# Fitting a minibinder to a metal-dependent hydrolase

A phenylalanine with a glutamate right beside it marks the site studied here, a mostly helical surface on a metal-dependent hydrolase from Desulfovibrionaceae. The binder is a miniprotein of 89 residues. Every structure and every effect on binding described here is computed, and none is measured in an experiment.

Target sequence: MPDLVTHLCAAQLARRGGERLARRELAEFPAACWLLGNCLPDLLARVPGMFCTSRLFQLLHEPVPCLLACYALCMLLPGRLRRQAFAWTAMGSLLHQALDMLQRTVGGPSQFWLYPFSWRSWDMGLFWPDQAILAAPFLLAAVAAVEIDRWRRESAR

Starting binder: MRKREILRRYRRRYFRHFSKFLRIYSSSNGGGNSKSKRKAKKIAFEMVFLSLDLLKELRKSGSDDDDEEMVVIVIYNLILSLLLLMALV

Predicted complex (target, then binder):
């Protein structure tokens, strides 16, 4: 999924859903790490391409390089916070990977032999990748609704 | 407290860069102009490095309970900066 906003919305909704099921709120520090980790795979795959054109950067999207990047980022934090930061950033990155794999499975094989000319693959799936892009406005609306509702309840106290 | 003043200065500088990015991005029709796109990229990278520098400074000054709150603010600003950078890619 190339749309980072969609991934962030999904991660925020998963956070709030998990809070409701567990009946307690996740602290903001772990949550921020979770969201940051969710951004990381696409950043590793695409930001280096701004300086150097290489298809090898797509390999950085894989889980192992992302976990190494999470470790490196956590070394910038005070030592007391590093363990928790790594755990939640890593989980966020893995959620990103899981969402990408689910989308690819539903949309069929990820190899597009005729890419510039067709989005079709040989194993034609039930969903096209373009359908995930249409979900972004609805996910944004869902996040906004959930966060506005929380804000109103906290303000009423 | 000294850390709260450092954070206040950081937030002021960060939002100044953010405002500048938005002006350039909107005036260039979403970054279609290659010169404006390079300028916007430079600002987005500056926002990222500003955020990373603050994390480094918080790491150096030792740890207390206020560090967690400040780190949260910096992480959210870092996420925003990265989103802006990805909008230009």

In the starting model, the binder's third helix runs from target F29 and L81, past A32 and L36, to L43, R46 and M50. Its second helix touches target F51 toward one end and L77 toward the other, while the loop between these helices meets target R80.

Each variant carries two swaps in the binder and is compared with the incumbent, the best design so far.

## 1. K56P and Y76F

Q: The K56P/Y76F variant and the incumbent are predicted to bind about equally. True or false?

A: False; the variant is predicted to bind worse. Binder Y76, on the third helix, hydrogen bonds to target E28 and rests against A32. Phenylalanine keeps the A32 contact but lacks the hydroxyl for that bond. Binder position 56 only grazes target L76 before and after, although proline may strain the second helix. Either swap could be responsible, and the starting design stays.

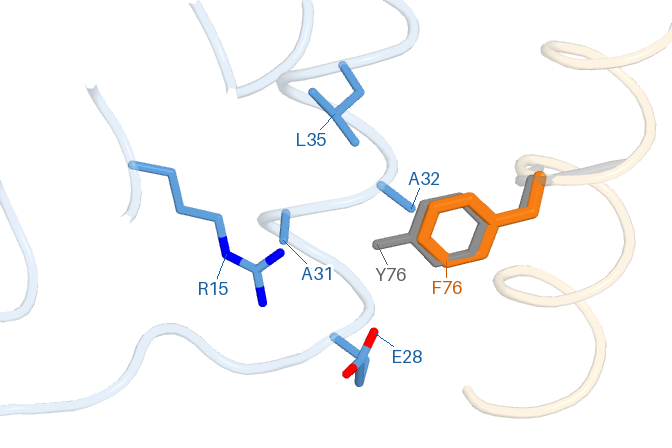
Y76F near target E28 and A32, with the old side chain in gray, the new one in orange and target residues in blue. Dashes in these pictures mark polar contacts in a single prediction; only those that persist from model to model count as bonds in the text.

## 2. K41I and F45I

Q: Do K41I and F45I disrupt the modelled association?

A: No, predicted association is about the same. Both sit on the second helix, where I41 touches target M50 as the lysine does. Binder F45 spans target V47, M50 and F51, whereas the smaller isoleucine reaches only F51. Binder I75 gains a contact with target F29, which may compensate. The incumbent stands.

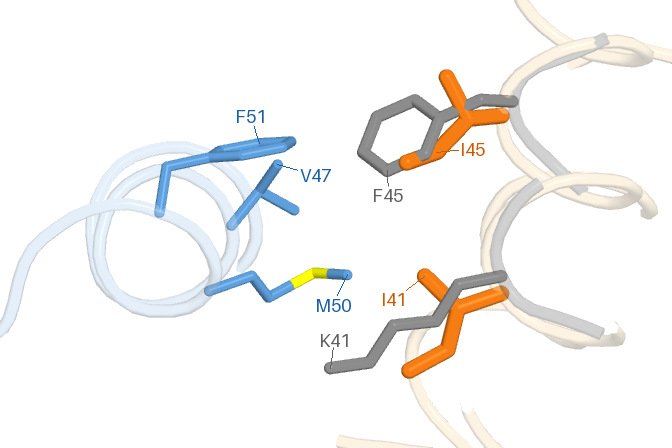
F45I and K41I beside target V47, M50 and F51.

## 3. F45M and R59V

Q: Do F45M and R59V make the predicted association less stable?

A: No, predicted stability is about level. Methionine at binder 45 also keeps only target F51. Binder R59, on the second helix, hydrogen bonds to the backbone of target M75 and touches L76 and L77, but lies near the like-charged R82. Valine gives up the bond, sheds the charge and contacts L77 and P78. These effects may cancel, and neither swap is kept.

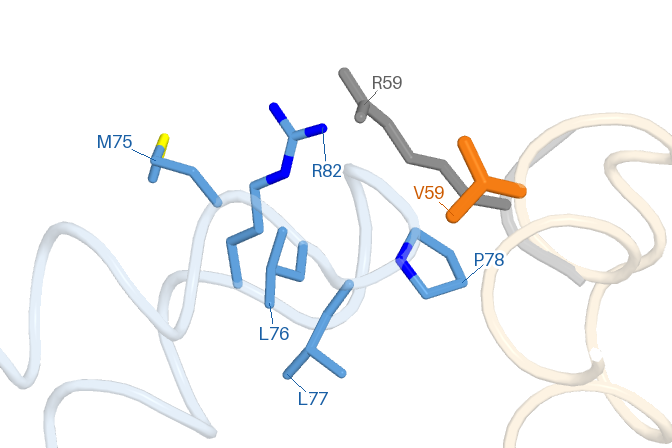
R59V with target M75, L76, L77, P78 and R82.

## 4. R59M and M86L

Q: Assume R59M and M86L are introduced. Is binding predicted to drop?

A: No, it is predicted to stay level. Like valine, M59 loses the backbone bond and lies against target L77 and P78. Late in the third helix, M86L trades target L4 and L43 for V47 while keeping R46. Binder S63 gains a hydrogen bond to target R80 as some nonpolar contacts elsewhere lapse. This looks like an even exchange, and the incumbent remains.

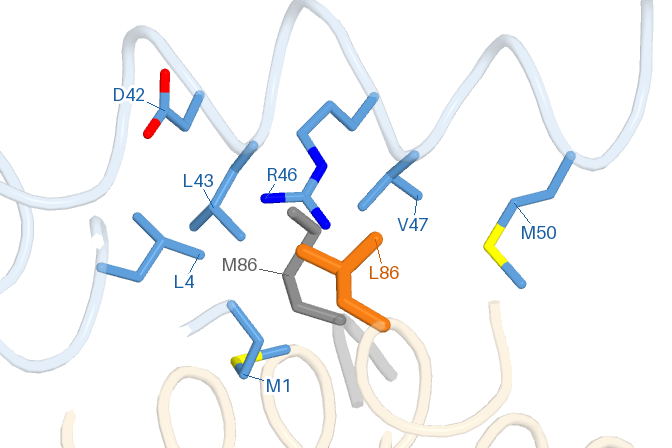
M86L among target L4, L43, R46 and V47.

## 5. G31P and S63D

Q: Are G31P and S63D predicted to be harmful or helpful?

A: Neither, apparently. Binder position 31 lies in a loop and has no lasting target contact with either residue. Binder S63, in another loop, rests against target R80. An aspartate might be expected to pair with that arginine, but D63 only brushes P78 and R80. Nearby opposite charges do not guarantee a salt bridge. Both swaps are dropped.

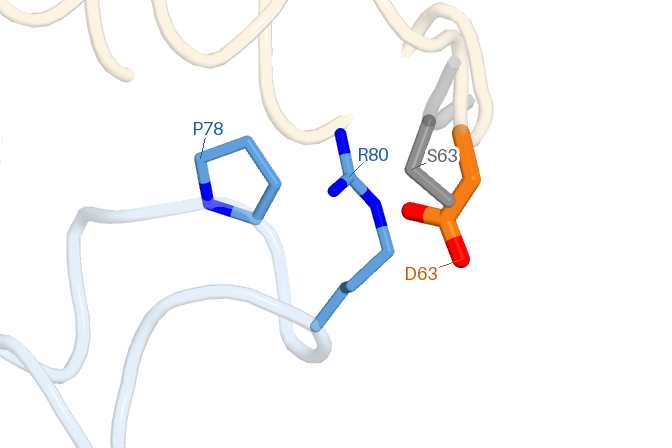
S63D beside target P78 and R80.

## 6. E68Q and L85N

Q: Do E68Q and L85N strengthen or weaken the modelled complex?

A: They are predicted to weaken it. Early in the third helix, Q68 keeps the glutamate's contacts with target F29 and L81. Near the far end, L85 lies against target V47 and M50, and the polar asparagine loses hold of both. That lost nonpolar contact is a plausible cause, though the missing charge at 68 may also matter. The incumbent stays.

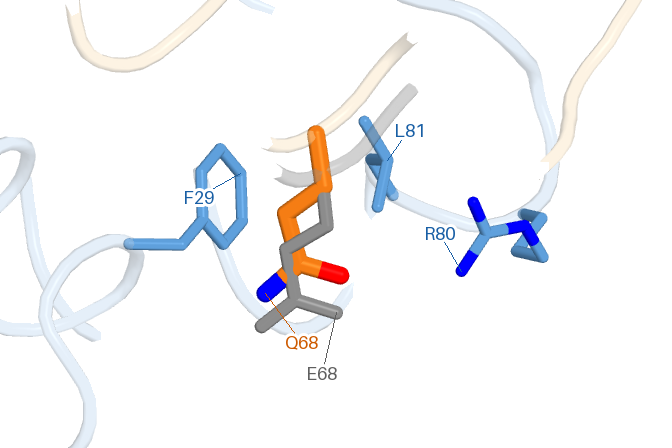
E68Q with target F29, R80 and L81.

## 7. E68I and V72M

Q: The E68I/V72M variant and the incumbent are predicted to bind about equally. True or false?

A: False; the variant is predicted to bind far worse. In the incumbent, binder E68 and V72 sit a helical turn apart and both touch target F29, with V72 also meeting E28. The variant cannot be placed reliably on the target, so there are no new contacts to explain the drop. It is discarded.

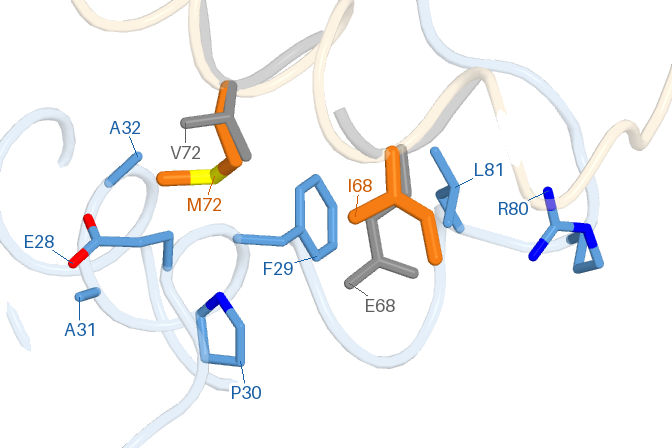
V72M and E68I laid onto the earlier design's pose, near target E28, F29 and L81.

## 8. L52Q and E68D

Q: Do L52Q and E68D disrupt the modelled association?

A: Yes, association is predicted to suffer. The shorter D68 leaves target F29 and L81 and forms a salt bridge with R80. On the second helix, Q52 loses the leucine's faint contact with target L76, and binder R59 loses its bond to the target M75 backbone. The new salt bridge apparently does not cover the losses, so the incumbent holds.

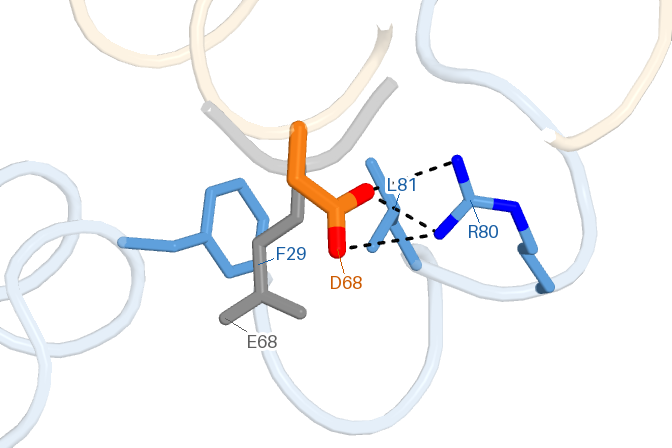
E68D near target F29, R80 and L81.

## 9. E68S and V72M

Q: Do E68S and V72M make the predicted association less stable?

A: Yes, it is computed to be less stable. Binder S68 still touches target F29 and L81, and M72 still touches E28 and F29, so the contacts do not explain the decline. Variant 7 shares V72M and falls further, suggesting that serine is tolerated better than isoleucine at 68 in this setting. Neither swap is kept.

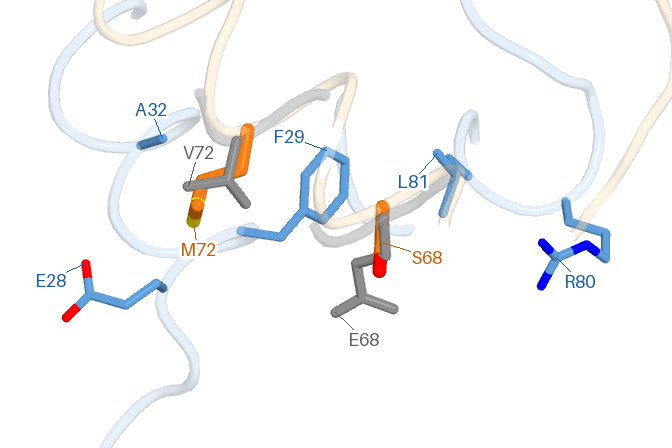
V72M and E68S beside target E28, F29 and L81.

## 10. S63D and V89Q

Q: Assume S63D and V89Q are introduced. Is binding predicted to drop?

A: No, it is predicted to hold steady. Binder D63 again only skims the target around R80. At the binder's last position, valine touches target R46 and M50, while glutamine keeps just M50. A chain end may have enough freedom to accommodate this polar side chain. The incumbent is unchanged.

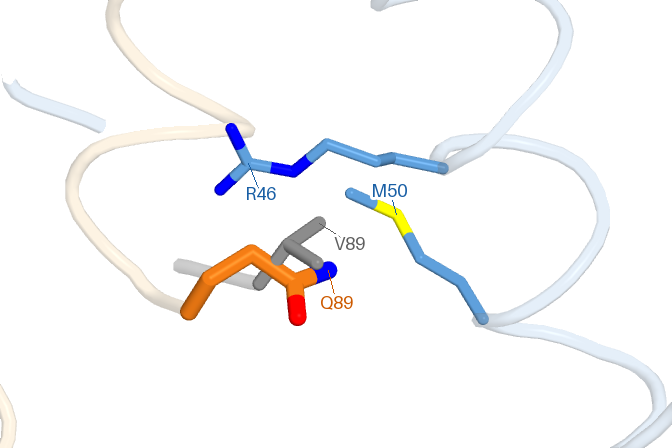
V89Q next to target R46 and M50.

## 11. D64P and L85I

Q: Are D64P and L85I predicted to be harmful or helpful?

A: Helpful, apparently. In the loop before the third helix, P64 preserves the backbone hydrogen bond that D64 makes to target R80. Binder I85 keeps target M50 but lets go of V47. Elsewhere, binder D67 gains a salt bridge with R80 and I79 reaches target C39, while E68 loses target L81.

Proline restricts the backbone and may hold the loop in a useful shape, though neither swap is tested alone. Both are carried forward in the new incumbent.

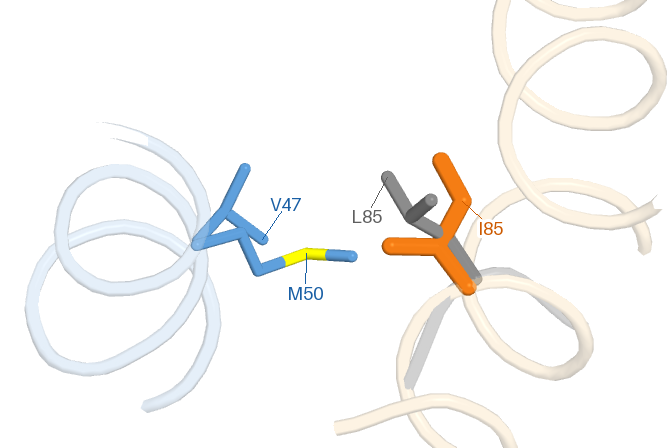
L85I beside target V47 and M50.

## 12. Y76H and L83V

Q: Do Y76H and L83V strengthen or weaken the modelled complex?

A: Neither; predicted binding is about the same. Binder H76 loses the hydrogen bond to target E28 and only grazes E28 and A32. The shorter V83, also on the third helix, all but withdraws from target L4 and L8. The contacts do not explain why this costs so little, but the result cautions against blaming variant 1 on the E28 bond alone. The incumbent stays.

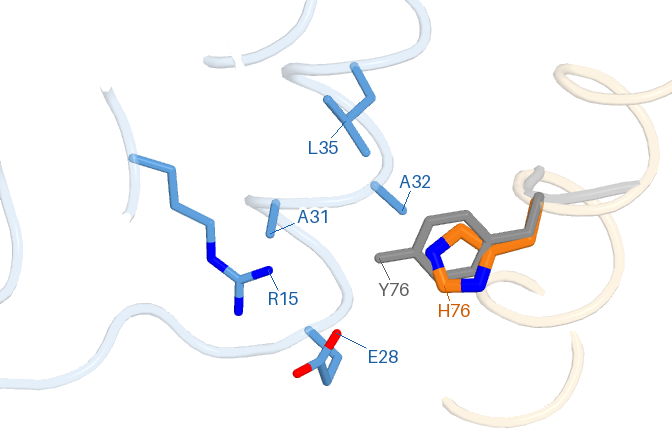
Y76H near target E28 and A32.

## 13. I75N and V89R

Q: The I75N/V89R variant and the incumbent are predicted to bind about equally. True or false?

A: False; predicted binding is far worse, and no dependable bound arrangement emerges. In the incumbent, binder I75 lies midway along the third helix against target A32 and L36, which offer little to a polar amide. V89R puts a positive charge where valine touches target R46. Either mismatch could contribute, and the variant is set aside.

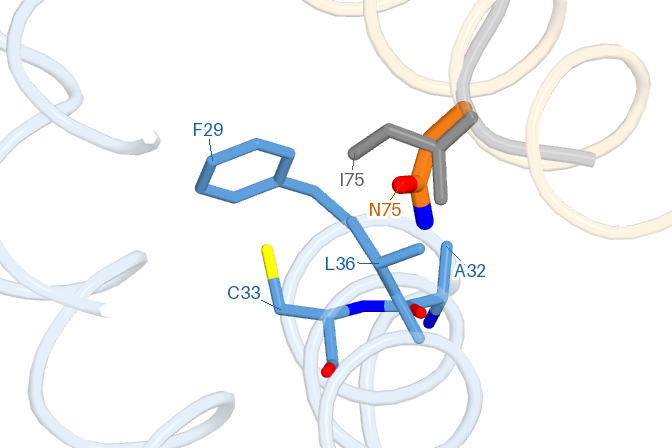
I75N laid onto the earlier design's pose, near target F29, A32 and L36.

## 14. R59W and M86W

Q: Do R59W and M86W disrupt the modelled association?

A: Yes, predicted association is weaker. Binder W59 hydrogen bonds to the backbone of target L76 instead of M75 and touches L76 and L77. Binder W86 keeps target L4 and R46 and adds M1 and D42, but loses L43. Binder L55, V71 and I79 lose target L77, L81 and C39, respectively, although other contacts form. The bulky rings may shift how the helices sit. The incumbent remains.

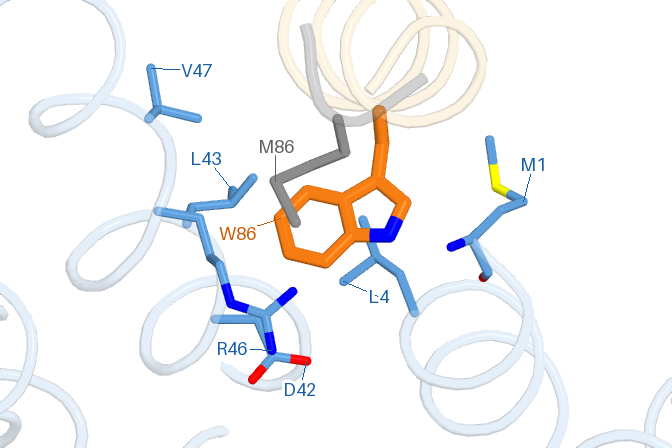
M86W among target M1, L4, D42, L43 and R46.

## 15. E68M and L83A

Q: Do E68M and L83A make the predicted association less stable?

A: Yes, modelled stability falls. Binder M68 keeps target F29 and adds L81, but the small A83 loses target L8 and hardly reaches L4. The salt bridge from binder D67 to target R80 disappears, as does the contact of binder I79 with target C39. Both arose with variant 11, and losing them may explain the decline. Neither swap is kept.

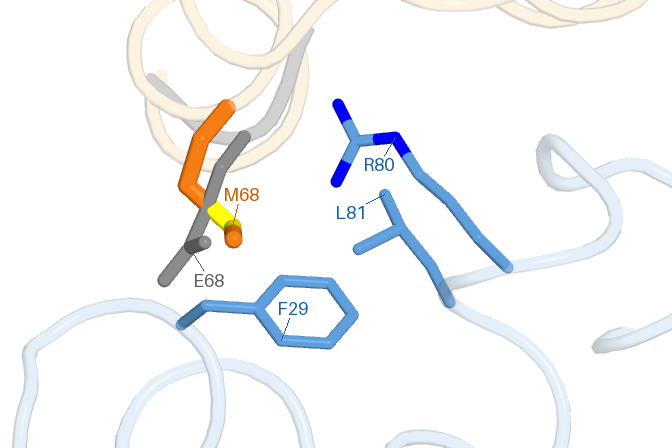
E68M with target F29, R80 and L81.

## 16. R59W and E68A

Q: Assume R59W and E68A are introduced. Is binding predicted to drop?

A: Yes, it is predicted to drop sharply. Binder W59 again bonds to the target L76 backbone, now touching L77 and P78, while A68 retains only a glancing contact with F29 and L81. Farther off, binder F45 loses target V47, Y76 loses its bond to E28, and I79 loses C39. Such scattered losses suggest that the whole binder sits less well. The incumbent holds.

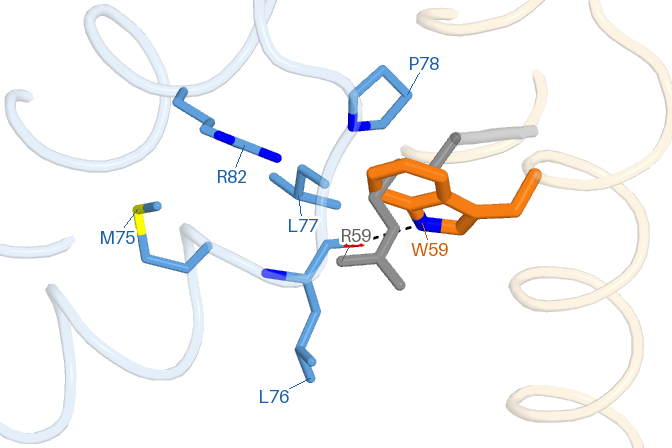
R59W beside target M75, L76, L77 and P78.

## 17. F18A and L82F

Q: Are F18A and L82F predicted to be harmful or helpful?

A: Helpful, apparently. Binder position 18, on the first helix, makes no lasting target contact before or after. On the third helix, L82 touches target L43, and the larger phenylalanine reaches both L36 and L43. The ring plausibly fills space between these leucines, though an indirect effect of F18A cannot be excluded. Both swaps enter the incumbent.

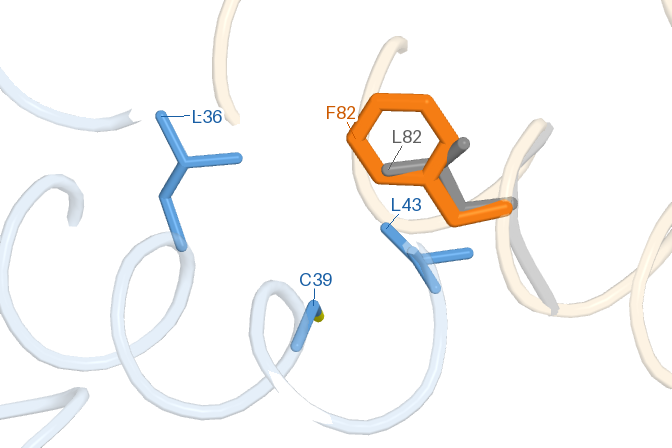
L82F with target L36, C39 and L43.

## The resulting design

Variant 17 is the best design overall. It carries F18A, D64P, L82F and L85I, has a confidently modelled interface, and is predicted to bind better than the start.

Final binder: MRKREILRRYRRRYFRHASKFLRIYSSSNGGGNSKSKRKAKKIAFEMVFLSLDLLKELRKSGSPDDDEEMVVIVIYNLILSFLLIMALV

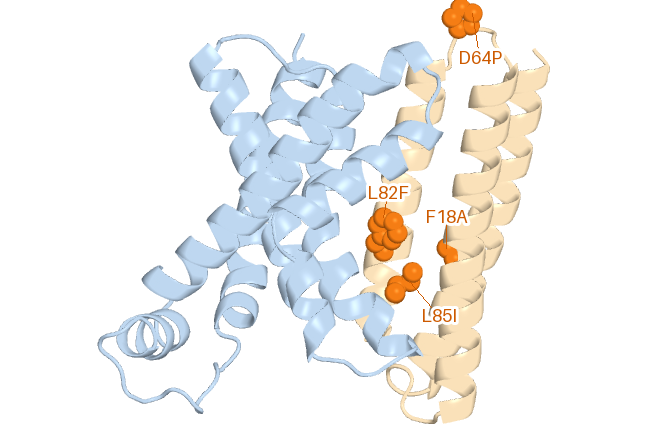
The whole final complex, with the target in pale blue, the binder in pale orange and the side chains that differ from the start as orange spheres.

## What this target wants

The predictions favor a long nonpolar face on the binder's third helix. Binder V71 and V72 meet target F29, I75 and I79 cover the stretch from A32 to C39, and F82 spans L36 and L43. Nonpolar side chains at 83, 85 and 86 extend this face to target L4, L8 and M50.

At the edge, the predictions favor a backbone hydrogen bond and a salt bridge to target R80, supplied by binder P64 and D67. Glutamate is the safest choice at binder 68: every variant replacing it is predicted to bind worse, although each carries another swap too. Binder 41, 45 and 63 appear more forgiving.

The predictions weigh against asparagine at binder 75 or 85, methionine at 72, tryptophan at 59 or 86, proline at 56 and arginine at 89. Since the swaps come in pairs, each of these is a suspect rather than an established cause.